User: The target is the stationary phase growth adaptation protein from Burkholderiaceae.

Target sequence: MPAFEISLCETPAEFGQRFGPLNYRGEPWDLSHLDPFAFRCDLGFGREHTVLVLFSCHCFTRSFAWDVRPRHHIANDEIFSDGREERVLCPDRYELSRRLLGELVIGLPVRRITIADERRANFLTVETTTGSGEHAVYAVFFMVEKDKSRKHRLLLRVQSAYTLSHGLTKRQKAAKKASLRSILRATVEGRTIRA

Starting minibinder sequence: SRESPRRRANRARMLFAFVLLALRPEIEAEAKRRGLTVEQVKDKLRAAMLRYHEAHGGRLTLKELVRHFAGRRFREVLDE

Folding the sequences together gives this model.
Amino acid sequence: MPAFEISLCETPAEFGQRFGPLNYRGEPWDLSHLDPFAFRCDLGFGREHTVLVLFSCHCFTRSFAWDVRPRHHIANDEIFSDGREERVLCPDRYELSRRLLGELVIGLPVRRITIADERRANFLTVETTTGSGEHAVYAVFFMVEKDKSRKHRLLLRVQSAYTLSHGLTKRQKAAKKASLRSILRATVEGRTIRA
Amino acid sequence: SRESPRRRANRARMLFAFVLLALRPEIEAEAKRRGLTVEQVKDKLRAAMLRYHEAHGGRLTLKELVRHFAGRRFREVLDE
Repeated sequence: MPAFEISLCETPAEFGQRFGPLNYRGEPWDLSHLDPFAFRCDLGFGREHTVLVLFSCHCFTRSFAWDVRPRHHIANDEIFSDGREERVLCPDRYELSRRLLGELVIGLPVRRITIADERRANFLTVETTTGSGEHAVYAVFFMVEKDKSRKHRLLLRVQSAYTLSHGLTKRQKAAKKASLRSILRATVEGRTIRA
Repeated sequence: SRESPRRRANRARMLFAFVLLALRPEIEAEAKRRGLTVEQVKDKLRAAMLRYHEAHGGRLTLKELVRHFAGRRFREVLDE
């Protein structure tokens, strides 16, 4: 399999620390593992492209709809707000993101990537974990788009990352796969990914 | 400039992940040759990279780590 080489580069100054530290029920959470980072790659257009990786707060939070407690029972020190949405801080997602997320995203050049929605350019990749006799699937959902403010820069937005308690759906298992390089090339060309 | 110990550790983990990606062909070849899993080889390299990085004040670059751990040093780590 031909290698798709990427190299780490300096994160643009305007994309410094994305999430400051938090307190979850009196316990400090350091979120620096979710700081933006950038890499360069050759996509075959005669010039290198920069890919800027940005993480969503969904990597350490979940929707109020998925919490069994009524909203008024959820203490303020469990609530995350970024001015656009409010969500519940999720210890399981936080801990998994600390252990697994960065390496998984950096490993995208050599991973199988599922095309979750061809029209929305939504992708996922998974990591199988082994617990105490249980097989768990950690899924990372992301999208890629052009950076409208900078030529030859793409944005890779990690939209969410969490455990799939029932594994992949039938549709996800049957969905087409793509390499990171082909996803990035299609994004540059403004087209959808086709198998 | 001033970086908390936790932030420094997270940057080191990211740096090591890039090194492991850069050395992936060598890691796969040695795992096969030695009858080890890829993760077993990676674990040995992470431990060695951590020791080396800390011995250099946590200031090594990606290129420096790849250069140091490629070739002969890589095999020496696995023989330990």

All structures and binding outcomes here come from computation, not measurement.

The binder's Arg7, in helix 1, rests against target Ser32 and forms a salt bridge with Asp35. Is the variant with glycine in place of Arg7 predicted to bind worse?

Expert: Yes, far worse in the prediction, so the starting design remains the current lead. Gly7 makes no steady contact, the binder shifts, and its Asn10 lets go of target Ser32 and His33. Losing the side chain may be only part of the cost, since glycine also tends to destabilize helices.

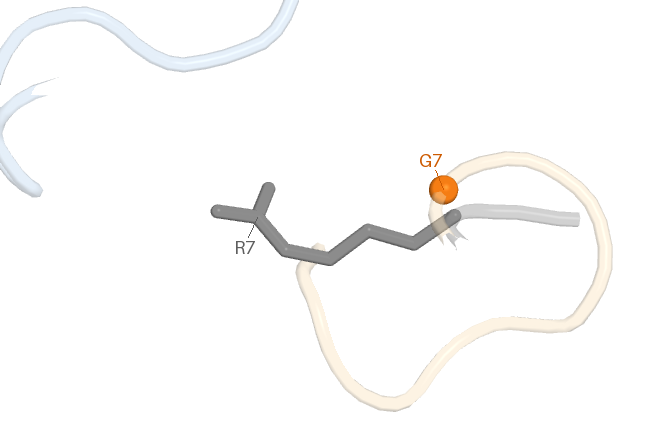
Glycine in place of Arg7, with the old binder overlaid on the new pose; close-ups show old side chains in gray, new ones in orange and any target residues in blue. The close-ups each come from a single predicted structure, whose polar contacts are dashed; a bond that most other predictions lack is treated as absent in the text.

User: Phe18, in binder helix 1, nestles against target Ile6, Leu8, Phe37 and Ile106. Say what leucine in its place does to the modelled interaction.

Expert: It loosens the modelled interaction, so phenylalanine stays. Leu18 keeps the aliphatic partners but misses Phe37. The binder shifts, its Arg7 loses the salt bridge, and its Glu3 approaches the like-charged target Glu10. Leucine's shorter, branched shape may fit this hydrophobic patch less well.

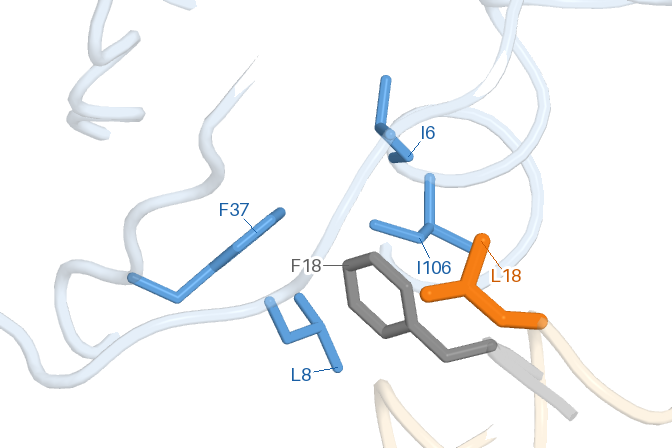
Leucine in place of Phe18, with target Ile6, Leu8, Phe37 and Ile106.

User: Does methionine in place of that same Phe18 give better predicted affinity than the current lead has?

Expert: No, predicted affinity is about equal, and the lead is unchanged. Met18 touches only target Leu8 and Ile106, and the binder shifts with the same side effects as for leucine. The contacts therefore don't explain why methionine fares better, though its flexibility might help.

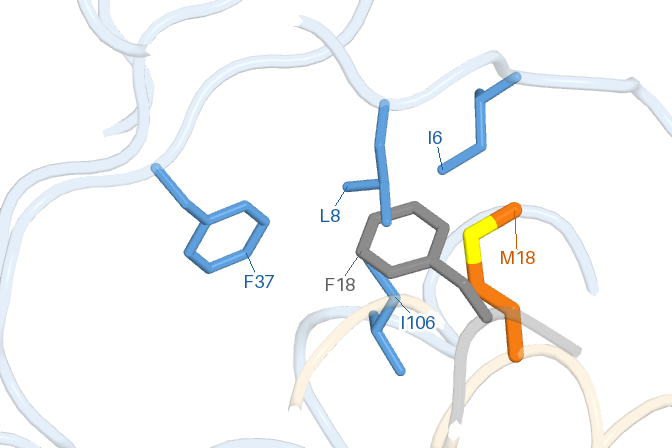
Methionine in place of Phe18, with target Ile6, Leu8, Phe37 and Ile106.

User: Asn10, in binder helix 1, hydrogen-bonds to target Ser32 and leans on His33. Rate serine in its place: helps, hurts, or neutral?

Expert: Neutral, by prediction, so Asn10 stays. Ser10 gives up His33 but sits against Ser32 and preserves the hydrogen bond. A small polar side chain seems sufficient here.

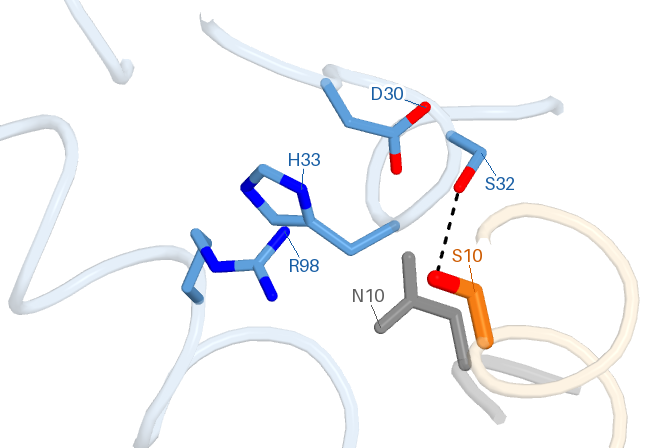
Serine in place of Asn10, with target Asp30, Ser32, His33 and Arg98.

User: Tag the variant with histidine in place of Asn10, at that same Ser32 and His33 contact: better, worse, or tie.

Expert: Worse, by a wide predicted margin, and it is dropped. His10 hydrogen-bonds to the backbone of target Ser32 and Asp35 and touches His33 and Asp35. However, the binder moves, and its Arg7 loses both Ser32 and Asp35. The ring is probably too bulky to sit beside this loop without displacing its neighbours.

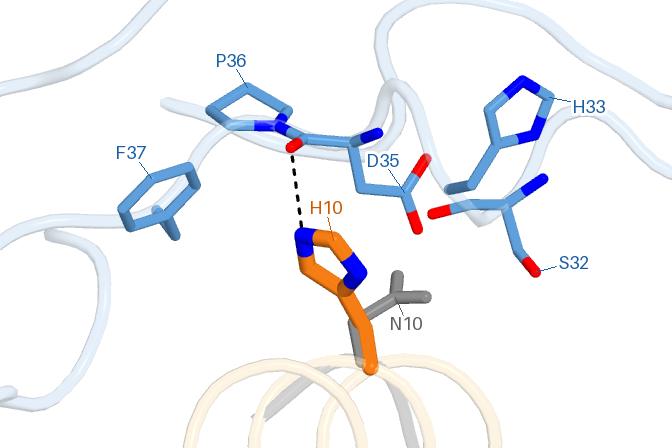
Histidine in place of Asn10, with the old binder overlaid on the new pose beside target Ser32, His33 and Asp35.

User: Leu21, in binder helix 1, contacts target Ile6 and Val110. Is the variant with aspartate in its place expected to bind worse?

Expert: Yes, it is expected to bind much worse, so leucine is retained. The variant can't be placed reliably on the target, leaving no new contacts to interpret. A likely cause is the cost of pulling a charged carboxylate out of water and setting it against hydrocarbon.

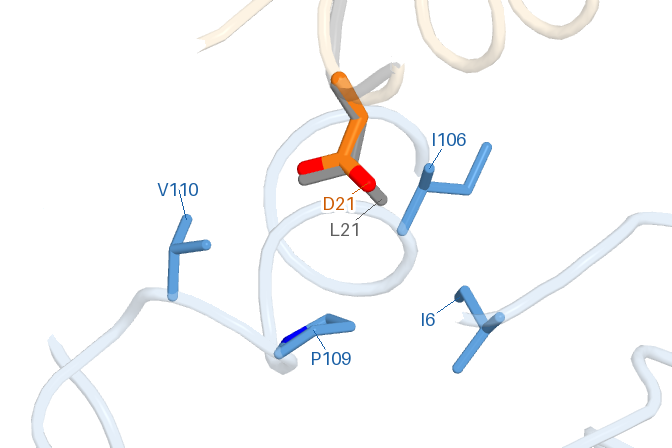
Aspartate in place of Leu21, overlaid on the earlier pose with target Ile6, Ile106, Pro109 and Val110.

User: Arg46, in binder helix 2, forms a salt bridge with target Glu103. Say what tyrosine in its place does to the predicted interaction.

Expert: It greatly loosens the predicted interaction, and Arg46 stays. No trustworthy arrangement of the complex emerges. Neutral tyrosine cannot supply a salt bridge, which suggests that this charge pairing helps position the binder.

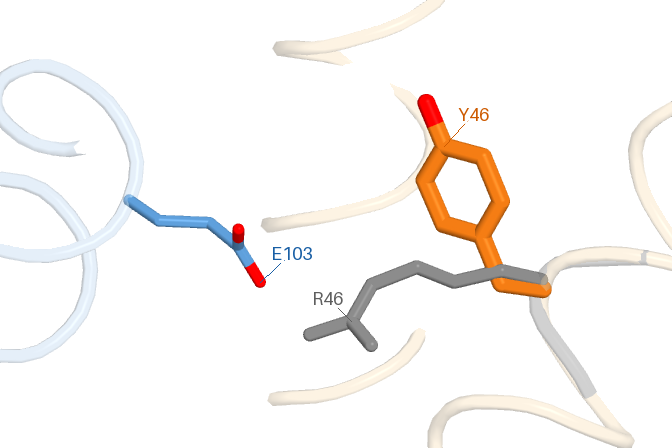
Tyrosine in place of Arg46, overlaid on the earlier pose with target Glu103.

User: Met14, in binder helix 1, lies against target Phe37 and Ile106. Does arginine in its place give better computed affinity than the current lead has?

Expert: Yes, computed affinity is better, and this variant becomes the current lead. Arg14 leaves Ile106, keeps Phe37 and hydrogen-bonds to the backbone of target His33 and Asp35. Binder Asn10 also settles against target Ser32, and binder Phe18 against target Ser7. Arginine plausibly suits this border, with its hydrocarbon stem beside the aromatic ring and its positive tip at the polar loop.

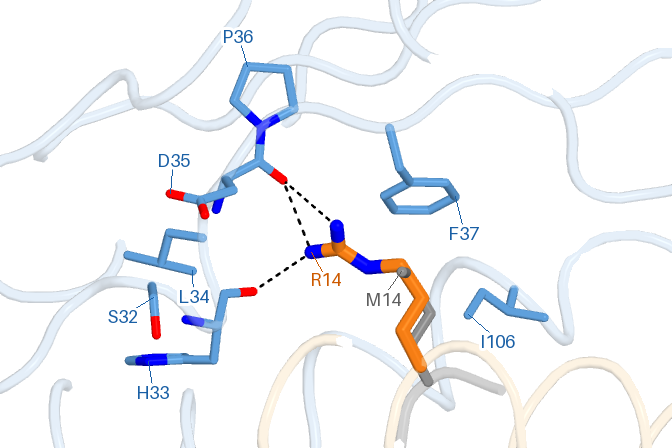
Arginine in place of Met14, with target His33, Asp35, Phe37 and Ile106.

User: The binder's Phe18 now touches target Ile6, Ser7, Leu8, Phe37, Phe39 and Ile106. Rate tyrosine in its place: helps, hurts, or neutral?

Expert: It hurts predicted binding badly, so Phe18 remains. Tyr18 holds only Ile6, Leu8 and Ile106, and binder Leu62 parts from target Ser7. The added hydroxyl may be hard to accommodate in a snug, mostly nonpolar site.

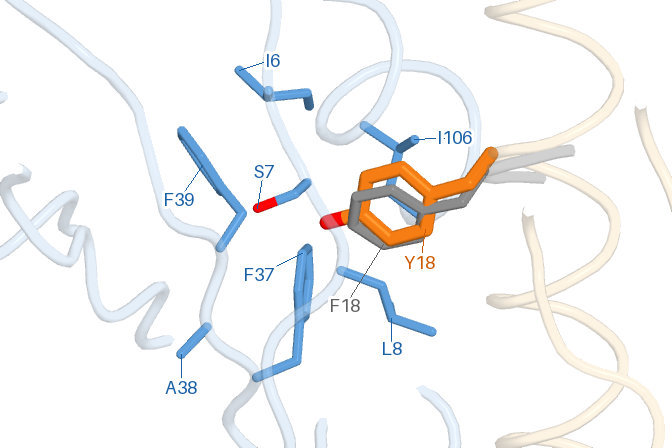
Tyrosine in place of Phe18, with target Ile6, Leu8, Phe37, Phe39 and Ile106.

User: Arg6, in binder helix 1, rests on target Asp30. Tag the variant with alanine in its place: better, worse, or tie.

Expert: Better, as modelled, so Ala6 joins Arg14 in the current lead. It still touches Asp30, and the contacts don't account for the gain. Alanine may favor the helix or ease repulsion in this arginine-rich stretch.

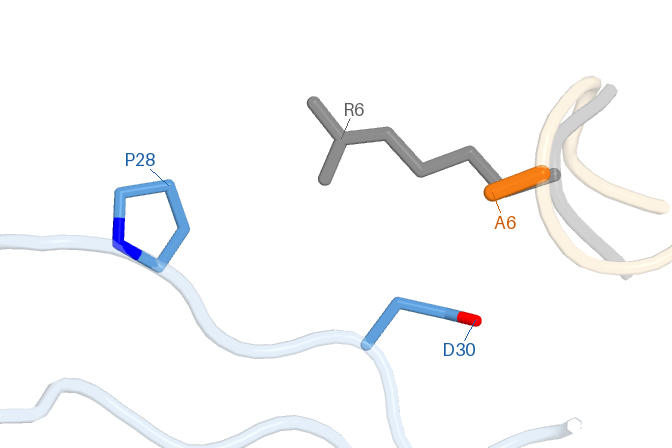
Alanine in place of Arg6, with target Pro28 and Asp30.

User: Leu62, in binder helix 3, touches target Ser7. Is the variant with glutamine in its place predicted to bind worse?

Expert: No, it is predicted to bind better, and the mutation is carried forward. Gln62 hydrogen-bonds to the backbone of target Ile6 and Leu8. Binder Leu15 now reaches Leu8 too, while binder Arg7 meets target Arg18 despite their like charges. The amide probably satisfies backbone groups on this loop that leucine could only lie beside.

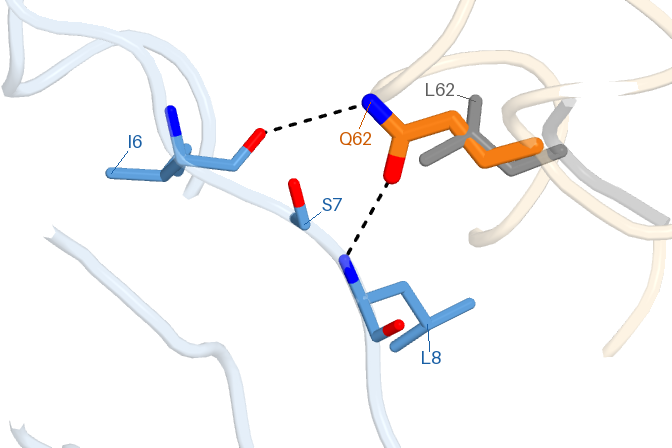
Glutamine in place of Leu62, with target Ile6, Ser7 and Leu8.

User: The binder's Arg14 hydrogen-bonds to the backbone of target His33 and Asp35 and contacts Phe37. Say what lysine in its place does to the modelled interaction.

Expert: Nothing notable; the modelled interaction holds, and the lead keeps arginine. Lys14 lies against target Phe37 and Ile106, as methionine did, without the backbone bonds. Arginine's advantage over methionine may thus owe more to positive charge than to those particular bonds.

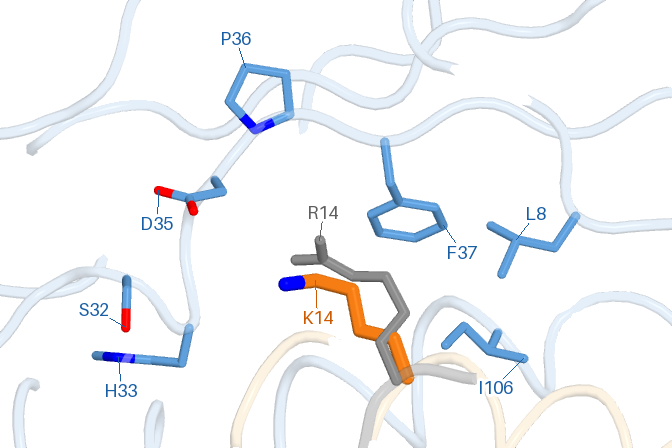
Lysine in place of Arg14, with target His33, Asp35, Phe37 and Ile106.

User: The binder's Asn10 now hydrogen-bonds to target Asp30 and Ser32 and sits against Ser32 and His33. Does arginine in its place give better predicted affinity than the current lead has?

Expert: No, predicted affinity is poorer, so asparagine stays. Arg10 touches Ser32 without those hydrogen bonds and comes close to target Arg98. Binder Ala6 loses Asp30, and binder Arg13 loses its bonds to the backbone of target Arg98 and Arg99. Bulk is a likely problem, as with histidine, perhaps compounded by charge repulsion.

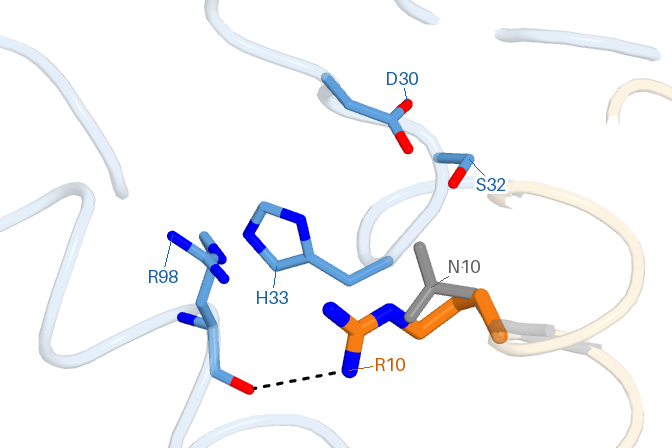
Arginine in place of Asn10, with target Asp30, Ser32, His33 and Arg98.

User: Ala48, in binder helix 2, has no consistent contact with the target. Rate arginine in its place: helps, hurts, or neutral?

Expert: Neutral in the prediction, and it isn't adopted. Arg48 finds no lasting partner either, presumably because this position lies outside the interface.

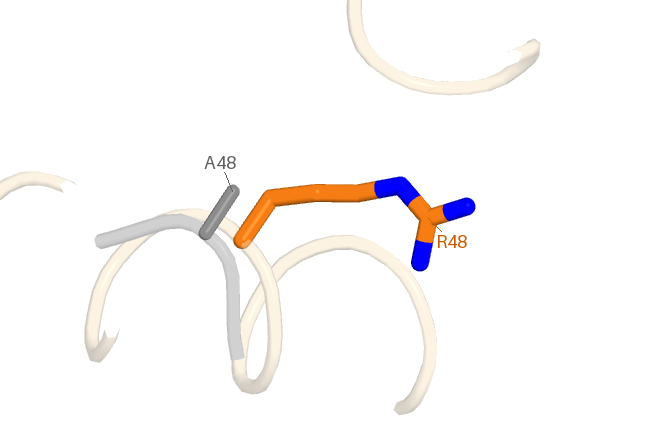
Arginine in place of Ala48, with no target residue near enough to show.

User: Leu15, in binder helix 1, contacts target Leu8. Tag the variant with valine in its place: better, worse, or tie.

Expert: A predicted tie, so Leu15 stays. The shorter valine only grazes Leu8, suggesting that this contact contributes little.

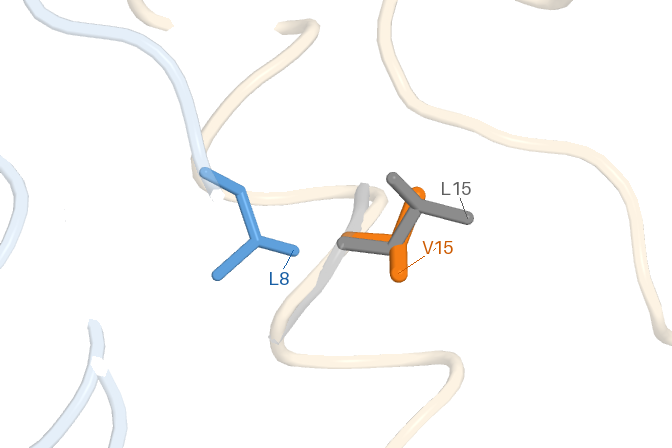
Valine in place of Leu15, with target Leu8.

User: Which design comes out best overall?

Expert: The variant combining alanine in place of Arg6, arginine in place of Met14 and glutamine in place of Leu62. It is predicted to bind far better than the starting design, with a confidently modelled interface.

Its sequence: SRESPARRANRARRLFAFVLLALRPEIEAEAKRRGLTVEQVKDKLRAAMLRYHEAHGGRLTQKELVRHFAGRRFREVLDE

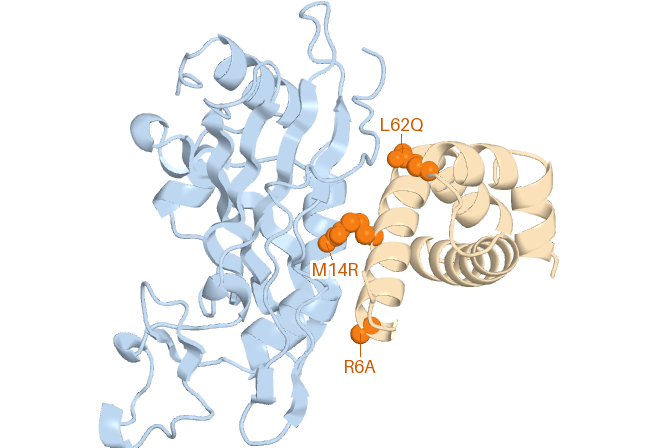
The whole final complex, with the target pale blue, the binder pale orange and the side chains that differ from the start as orange spheres.

User: What does this target want from a binder?

Expert: The predictions favor a main helix that is hydrophobic along one stretch and polar along another. Binder Phe18 covers the patch around target Ile6, Leu8, Phe37 and Ile106, and binder Leu21 extends that cover to Val110. Methionine is tolerated at 18, but leucine or tyrosine there, and aspartate at 21, are best avoided.

Facing the target loop from Asp30 to Asp35, the predictions favor arginine over glycine at binder position 7, alanine over arginine at 6, and a long, positive side chain at 14. Position 10 calls for something compact and polar, such as asparagine or serine, rather than bulky histidine or arginine.

On the other helices, the favored residues are Arg46, pairing with target Glu103, and Gln62, bonding to the target backbone at Ile6 and Leu8. Binder positions 15 and 48 tolerate the mutations tried. Above all, the predictions argue against putting polar groups into the hydrophobic patch, crowding the Ser32 loop, or giving up the binder's Arg7 or Arg46.